Researcher: The target is a DUF503 domain-containing protein from Chloroflexota, possibly just one domain of it: MPIGSALVELEIPASNSLKDKRRVVKSVIARLRHRYNLAVAEVDSLDEWHRATIMLVTVANSSGYAHGLLEKAVDDLASWRLDCVIAAYEIEIW

The starting binder is a nanobody: QVQLVESGGGLVQPGRSLRLSCAASGYTLKDGTTAWYRQAPGKQRELVASILRGDRTYYADSVKGRFTISRDNGKNTVYLQMNSLKPEDTAVYYCNVGLGRYWGQGTQVTVSS

Co-folded model of the target and the binder:
């Protein structure tokens, strides 16, 4: 059972181009991967200048651990001041 | 089955207030994100405000300082308090959960003198 995912919608209000958005998203993804045992990718809104949808995925031997890791990652992302704001997120345990 | 029922819309004069409610069944609002969207005639739907797990909130720039989103976990209901309403706030307001998976039917807000 122990696969966890978080779907996270980001707003990037200072972005003035697709290139600007991708730079912010790349930084977010790199930092999440560095700090956590997560697979991370942008999975939707790929052509939007001010919006990105990323998915975080982990595997663990308990649902509680997987959920807690994802919540911690989302909380850290919100605190990192990476020129983006979390507009919405959902966590699912599989 | 997930059901979302919005209420609280109406016709008001500029400067007045309205409070929208979104009551949910089949989905526990405190465990995810609940968002209010709005859509004016001829325009694309836009995100107005959201309340995330852990009560973090997001507001669109056009409504910051005027609108407040909140959640009552005991009633499984999310509210949008809309103060200092402007004609530009005229729209159908929709409650959404599951990042676009589940939508209410919408409630009309009309701000007109």
């Amino acid at each position: 059972m122990p696969i966890g995912s978080a779907l996270v919608e980001l707003e990037i209000p200072a972005s003035n181009s697709l290139k600007d958005k991708r730079r912010v998203v790349k930084s977010v993804i790199a930092r999440l991967r560095h700090r956590y045992n997560l697979a991370v990718a942008e999975v939707d809104s790929l052509d939007e200048w001010h919006r990105a949808t990323i998915m975080l995925v982990t595997v663990a031997n308990s649902s509680g651990y997987a959920h807690g890791l994802l919540e911690k990652a989302v909380d850290d992302l919100a605190s990192w001041r990476l020129d983006c704001v979390i507009a919405a997120y959902e966590i699912e345990i599989w | 089955q997930v059901q979302l029922v919005e209420s609280g819309g109406g016709l008001v004069q500029p400067g007045r207030s309205l409070r929208l409610s979104c009551a949910a069944s089949g989905y526990t609002l405190k465990d995810g994100t609940t968002a209010w969207y709005r859509q004016a005639p001829g325009k694309q739907r836009e995100l107005v405000a959201s309340i995330l797990r852990g009560d973090r909130t997001y507001y669109a720039d056009s409504v910051k300082g005027r609108f407040t989103i909140s959640r009552d976990n005991g009633k499984n209901t999310v509210y949008l308090q809309m103060n200092s309403l402007k004609p530009e706030d005229t729209a159908v307001y929709y409650c959404n959960v599951g990042l676009g998976r589940y939508w209410g039917q919408g409630t009309q807000v009309t701000v007109s003198s």

Where is the site?

Modeller: Numbering each chain sequentially, without an antibody scheme, it covers the target's strand residues Leu7, Glu9, Glu11, Val85 through Glu90 and Glu92, plus its helical Glu71, Val74, Asp75 and Ala78. All structures and outcomes here are computed, with no experiment behind them. The starting nanobody is our template until a mutant outranks it. It has no reliable docking position, so its contacts are unknown.

Researcher: Does Y58V, in CDR2, make the nanobody bind the target better?

Modeller: No, it is predicted to bind worse. Valine offers less surface than the aromatic ring, but the mutant has no dependable pose to show whether that matters.

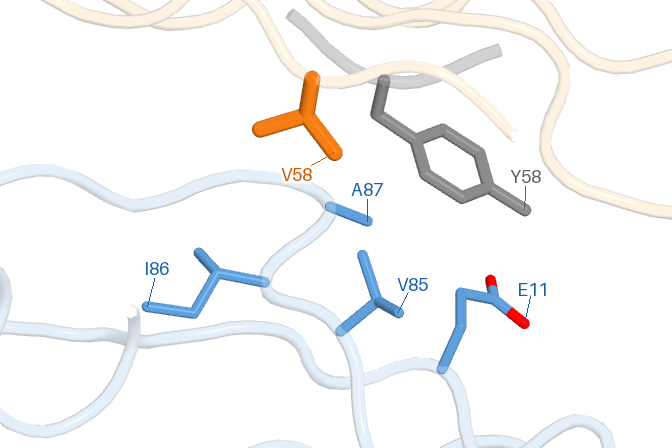
Y58V, with the old side chain gray, the new one orange, and target Glu11, Val85, Ile86 and Ala87 blue. These views use one predicted model apiece and draw its polar contacts as dashes; a bond that most other predictions lack is treated as absent in the text.

Researcher: Should T33R, in CDR1, be considered a downgrade from the template?

Modeller: Yes, a predicted downgrade. The placement stays uncertain, so poor room for the long, charged arginine is only a guess.

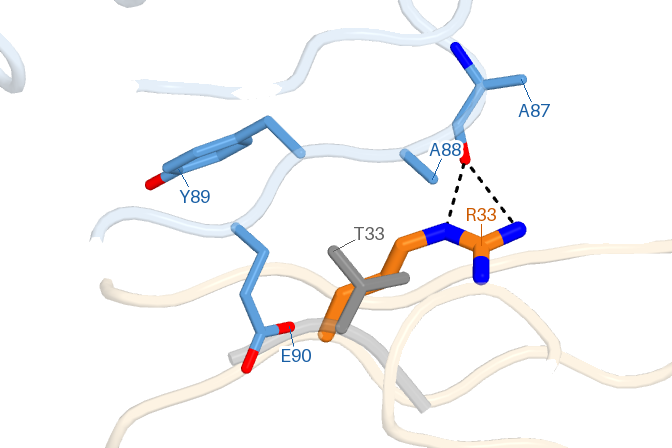
T33R with target Ala87, Ala88, Tyr89 and Glu90.

Researcher: Is the CDR1 mutant Y27F going to bind worse?

Modeller: Yes, worse in the prediction, again without a settled pose. Only a hydroxyl is removed, which suggests that group is useful.

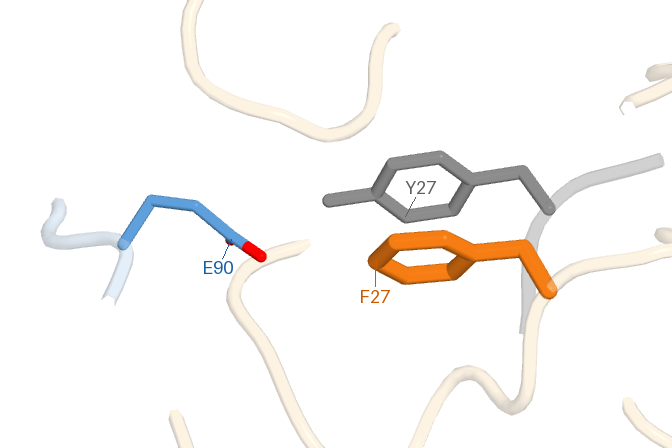
Y27F with target Glu90.

Researcher: Does G98E, in CDR3, tend to improve or spoil binding?

Modeller: It tends to spoil predicted binding. No trustworthy contacts emerge, though added negative charge may suit this acidic site poorly.

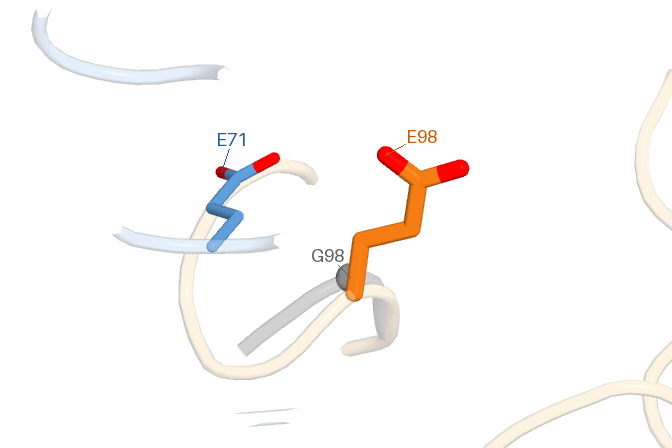
G98E with target Glu71, the old binder laid onto the new pose.

Researcher: Does L52D, in CDR2, strengthen binding?

Modeller: No, modelled binding weakens and the docking remains unresolved. Aspartate would plausibly be harder to bury than leucine.

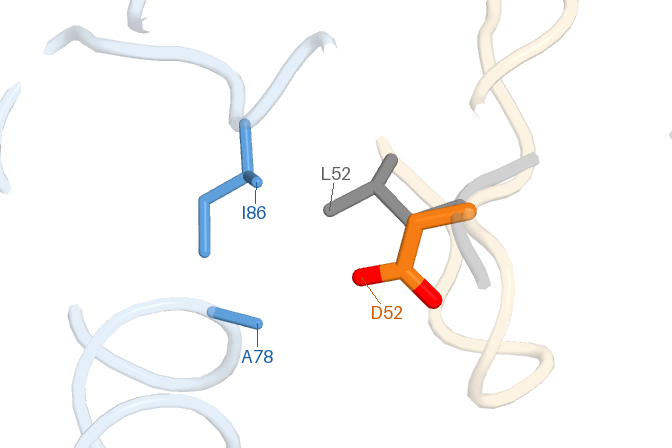
L52D with target Ala78 and Ile86, the old binder laid onto the new pose.

Researcher: Is R56I, in the same loop, a step down?

Modeller: Yes, a predicted step down, with no clear placement. Giving up a positive charge may be costly against an acidic surface.

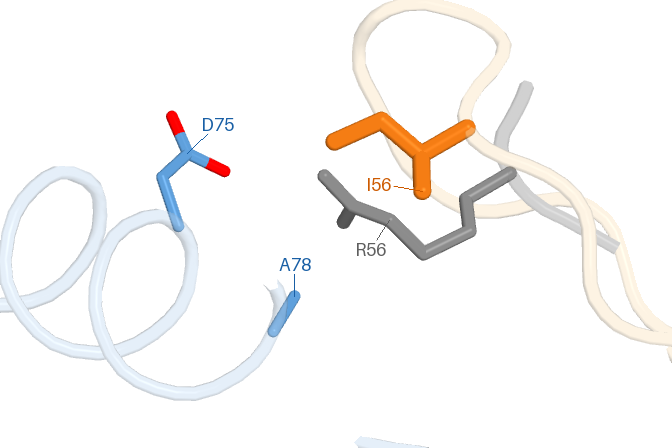
R56I with target Asp75 and Ala78.

Researcher: Will D31P, in CDR1, bind worse?

Modeller: Yes, it is expected to. Proline removes a charge and restricts the backbone, but there are no reliable contacts to explain the result.

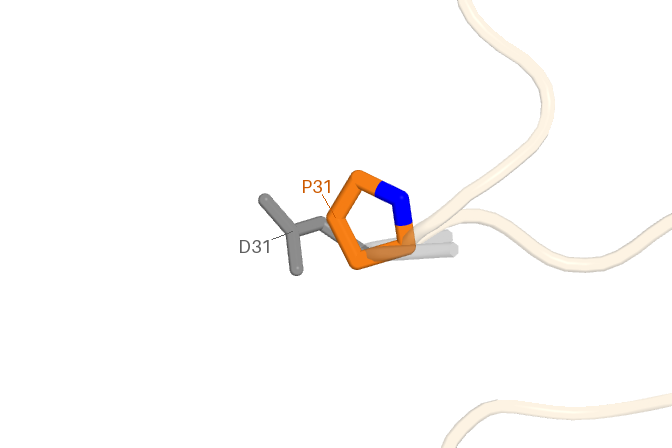
D31P, with no target residue close enough to draw.

Researcher: Does R101Y, in CDR3, help or harm binding?

Modeller: It harms predicted binding. The pose is still undetermined, though the lost positive charge is again a possible cause.

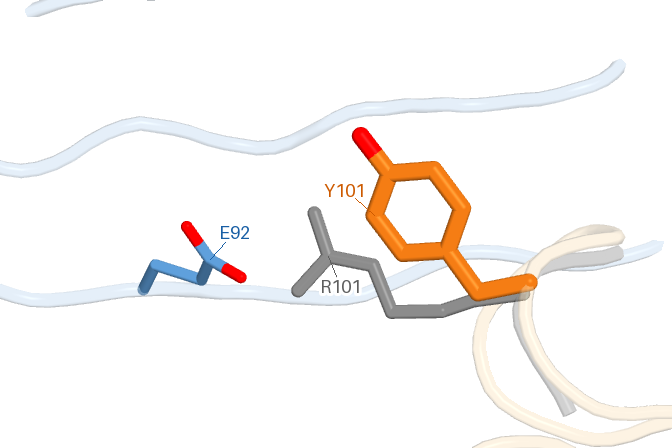
R101Y with target Glu92.

Researcher: The template is still the starting sequence. Does R53P, in CDR2, make it bind better?

Modeller: Yes, predicted binding goes up, and this mutant becomes the template. A defined pose appears, with Pro53 resting against target Tyr89. Proline may steady the loop while giving the aromatic ring a compact, nonpolar partner.

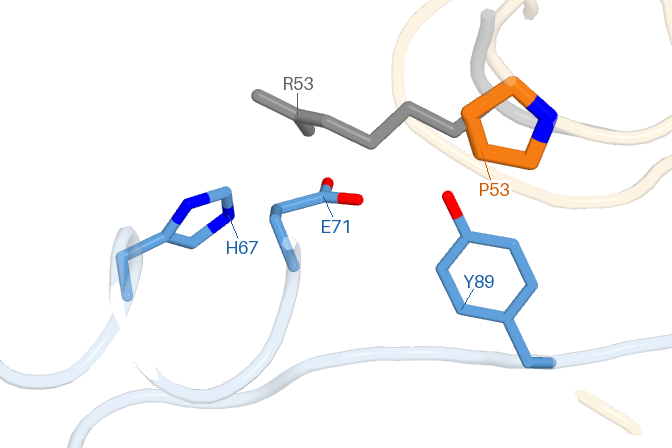
R53P with target His67, Glu71 and Tyr89.

Researcher: In this template, Arg56 only grazes target Asp75 and Ala78. Should R56V count as a downgrade?

Modeller: Yes, a large predicted downgrade, and the nanobody no longer docks convincingly. Since isoleucine also loses here, I infer that a long, positive side chain near target Asp75 matters more than the light contact suggests.

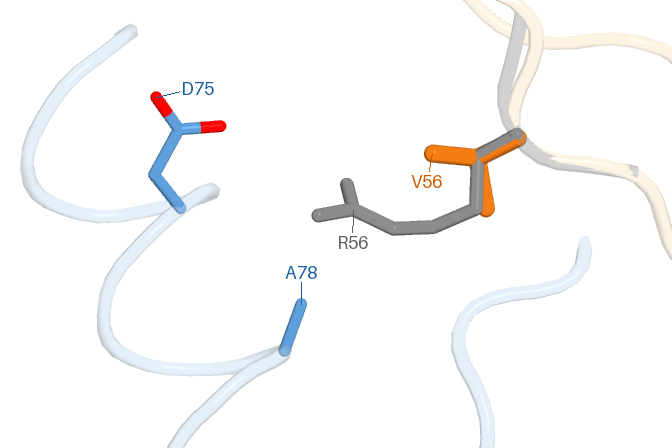
R56V with target Asp75 and Ala78, the mutant laid onto the earlier design's pose.

Researcher: Leu99 in CDR3 lies against target Leu7, Glu9, Ala88, Tyr89 and Glu90. Is L99M going to bind worse?

Modeller: No, it is predicted to bind far better, so L99M joins R53P in the template. Met99 touches the same residues except target Glu9, so the list of partners doesn't explain the gain. Its flexible, unbranched chain may fit the strand surface more comfortably.

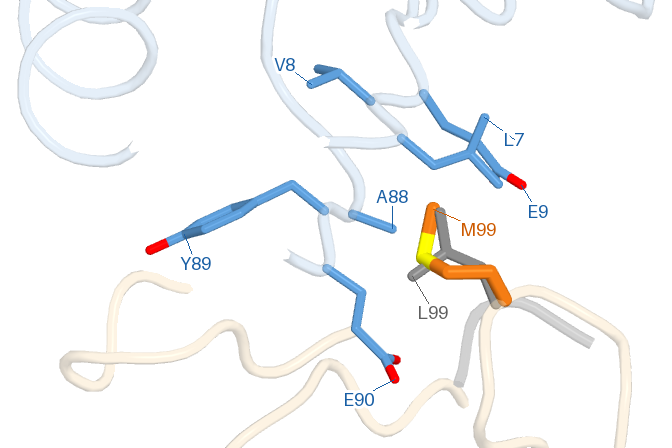
L99M with target Leu7, Val8, Glu9, Ala88, Tyr89 and Glu90.

Researcher: The binder's Tyr58 covers target Glu11, Val85 and Ala87. Does Y58P tend to improve or spoil binding?

Modeller: It spoils predicted binding badly. Pro58 just brushes target Val85 and Ile86, and the pose shifts. Binder Leu47 picks up target Glu11, but Tyr27 loses its hydrogen bond to target Glu90, Leu52 its packing on target Ala87, and Arg101 its salt bridge with target Glu92. The broad tyrosine ring probably helps position the whole nanobody.

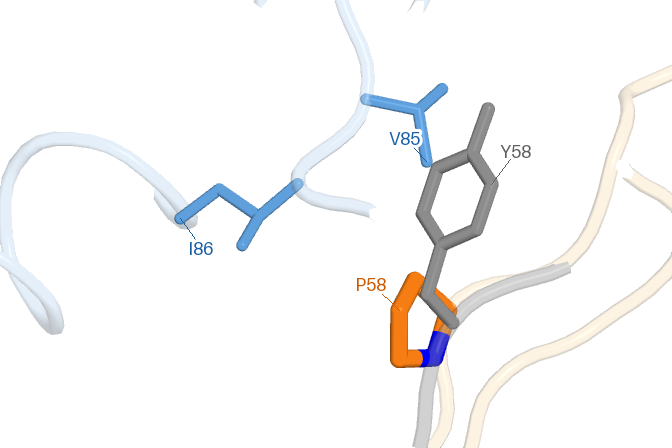
Y58P with target Val85 and Ile86, the old binder laid onto the new pose.

Researcher: Gly54 in CDR2 has no consistent contact with the target. Does G54N give better binding?

Modeller: Yes, computed binding improves, and G54N enters the template. Asn54 lies against target Tyr89 and hydrogen-bonds to it through the binder's backbone, while Leu52 gives up target Ala87. Asparagine tolerates many turn shapes that glycine adopts, so it may add contact without straining the loop.

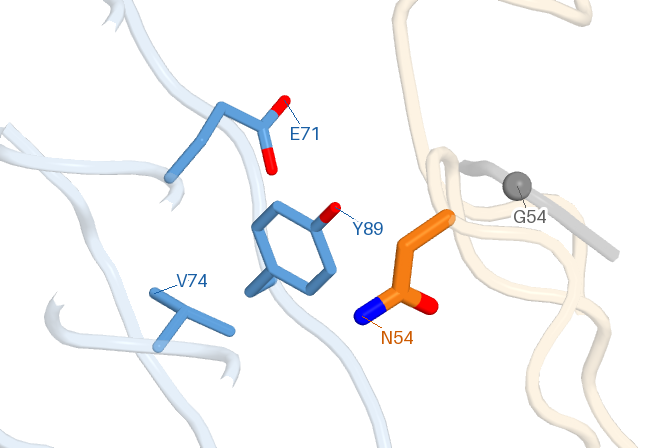
G54N with target Glu71, Val74 and Tyr89.

Researcher: The binder's Pro53 sits on target Tyr89. Is the reversion P53R a downgrade?

Modeller: Yes, a large one in the prediction. Arg53 still touches target Tyr89, adding a hydrogen bond to target His67 and a salt bridge with target Glu71, while Met99 reaches target Val8. However, Asn54 loses its backbone bond to target Tyr89, and Arg101 its salt bridge with target Glu90. The loop shape that proline favors seems worth more than the added polar contacts.

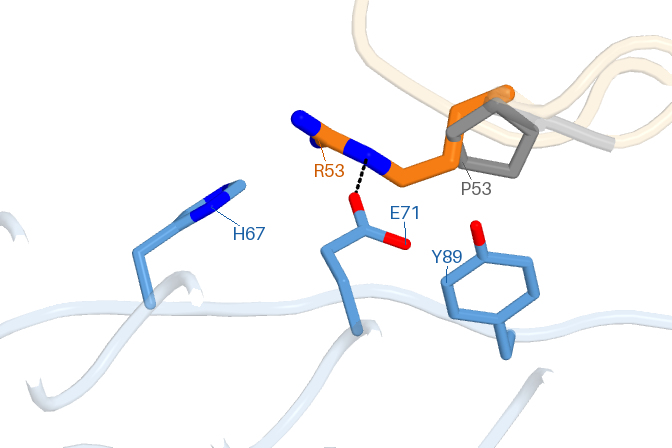
P53R with target His67, Glu71 and Tyr89.

Researcher: The binder's Thr33 touches target Ala88 and hydrogen-bonds to the backbone of target Tyr89. Will T33N bind worse?

Modeller: Yes, it is modelled as worse. Asn33 keeps both contacts and adds a bond from its backbone to target Glu90, but binder Arg101 loses its salt bridge to that glutamate. With arginine also losing at position 33, compact threonine may simply fit best.

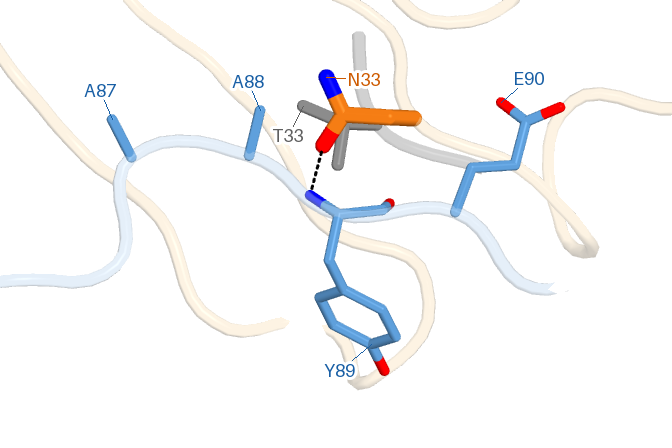
T33N with target Ala87, Ala88, Tyr89 and Glu90.

Researcher: With Asn54 in the template, Tyr58 still meets target Glu11, Val85 and Ala87. Does Y58P help or harm in this setting?

Modeller: It harms predicted binding. Pro58 holds only target Val85, and binder Leu47 gains target Ala87. The links from Tyr27 to target Glu90 and from Arg101 to target Glu92 disappear again, suggesting that the ring supports contacts well beyond its own.

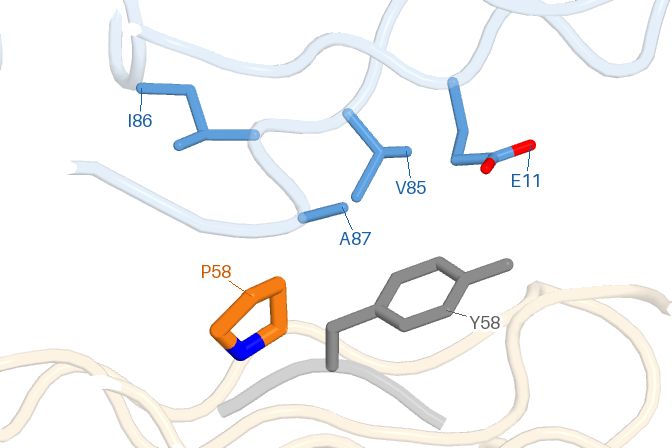
Y58P with target Glu11, Val85, Ile86 and Ala87.

Researcher: Ala35 in CDR1 makes no lasting target contact. Does A35V improve binding?

Modeller: No, predicted binding falls. Val35 doesn't engage the target either, and Arg101 loses its salt bridge with target Glu90. The extra bulk may disturb the nanobody's own packing.

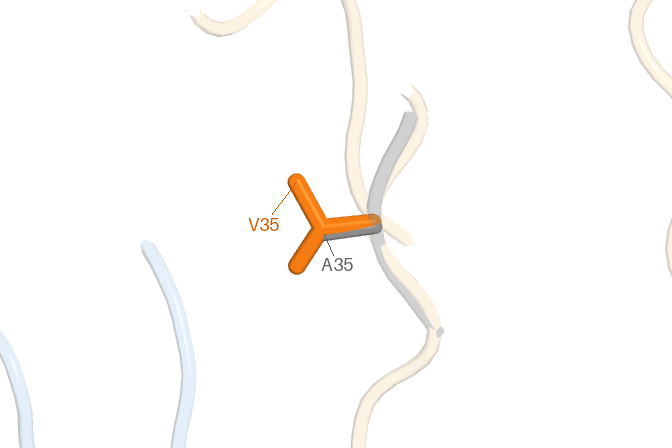
A35V, with no target residue near enough to show.

Researcher: The binder's Asn54 has its packing and backbone hydrogen bond with target Tyr89. Should N54T be considered a downgrade?

Modeller: Yes, a large predicted downgrade, leaving no credible pose. Threonine branches close to the backbone and may resist a turn that both glycine and asparagine allow.

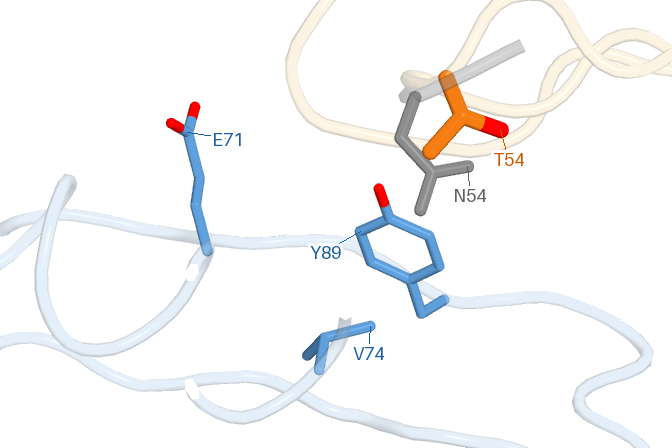
N54T with target Glu71, Val74 and Tyr89.

Researcher: Which design comes out best overall?

Modeller: R53P+G54N+L99M, which has a confidently modelled interface and is predicted to bind far better than the start: QVQLVESGGGLVQPGRSLRLSCAASGYTLKDGTTAWYRQAPGKQRELVASILPNDRTYYADSVKGRFTISRDNGKNTVYLQMNSLKPEDTAVYYCNVGMGRYWGQGTQVTVSS

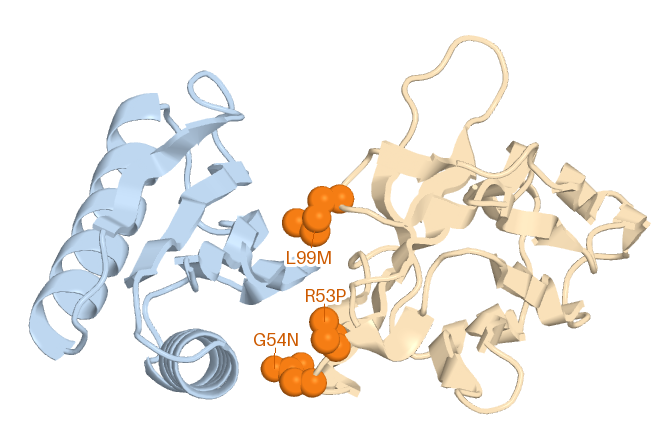
The whole final complex, target pale blue and binder pale orange, with the side chains of R53P+G54N+L99M as orange spheres.

Researcher: What does this target want from a binder?

Modeller: The predictions favor close packing along the target strand from Val85 to Glu90, especially around its Tyr89. On the binder, that means rigid Pro53 and turn-compatible Asn54 against the tyrosine, with flexible, nonpolar Met99 reaching across to target Leu7. Hydrophobic Leu52 covers target Ile86, Ala88 and Tyr89, and aromatic Tyr58 covers target Glu11, Val85 and Ala87. Small, polar Thr33 and Ser50 hydrogen-bond to the target backbone at Tyr89 and Ala87 respectively, though no mutant tests Ser50.

Around that core, they favor partners for the target's acids: Arg56 for target Asp75, Arg101 for target Glu90 and Glu92, and a hydrogen bond from Tyr27 to target Glu90.

They disfavor removing those arginines or either of those binder tyrosines, placing acids at binder positions 52 or 98, enlarging 33 or 35, and putting proline at 31, arginine at 53 or threonine at 54. An added hydrogen bond or salt bridge can accompany weaker predicted binding, so judge each mutation by what the whole interface keeps.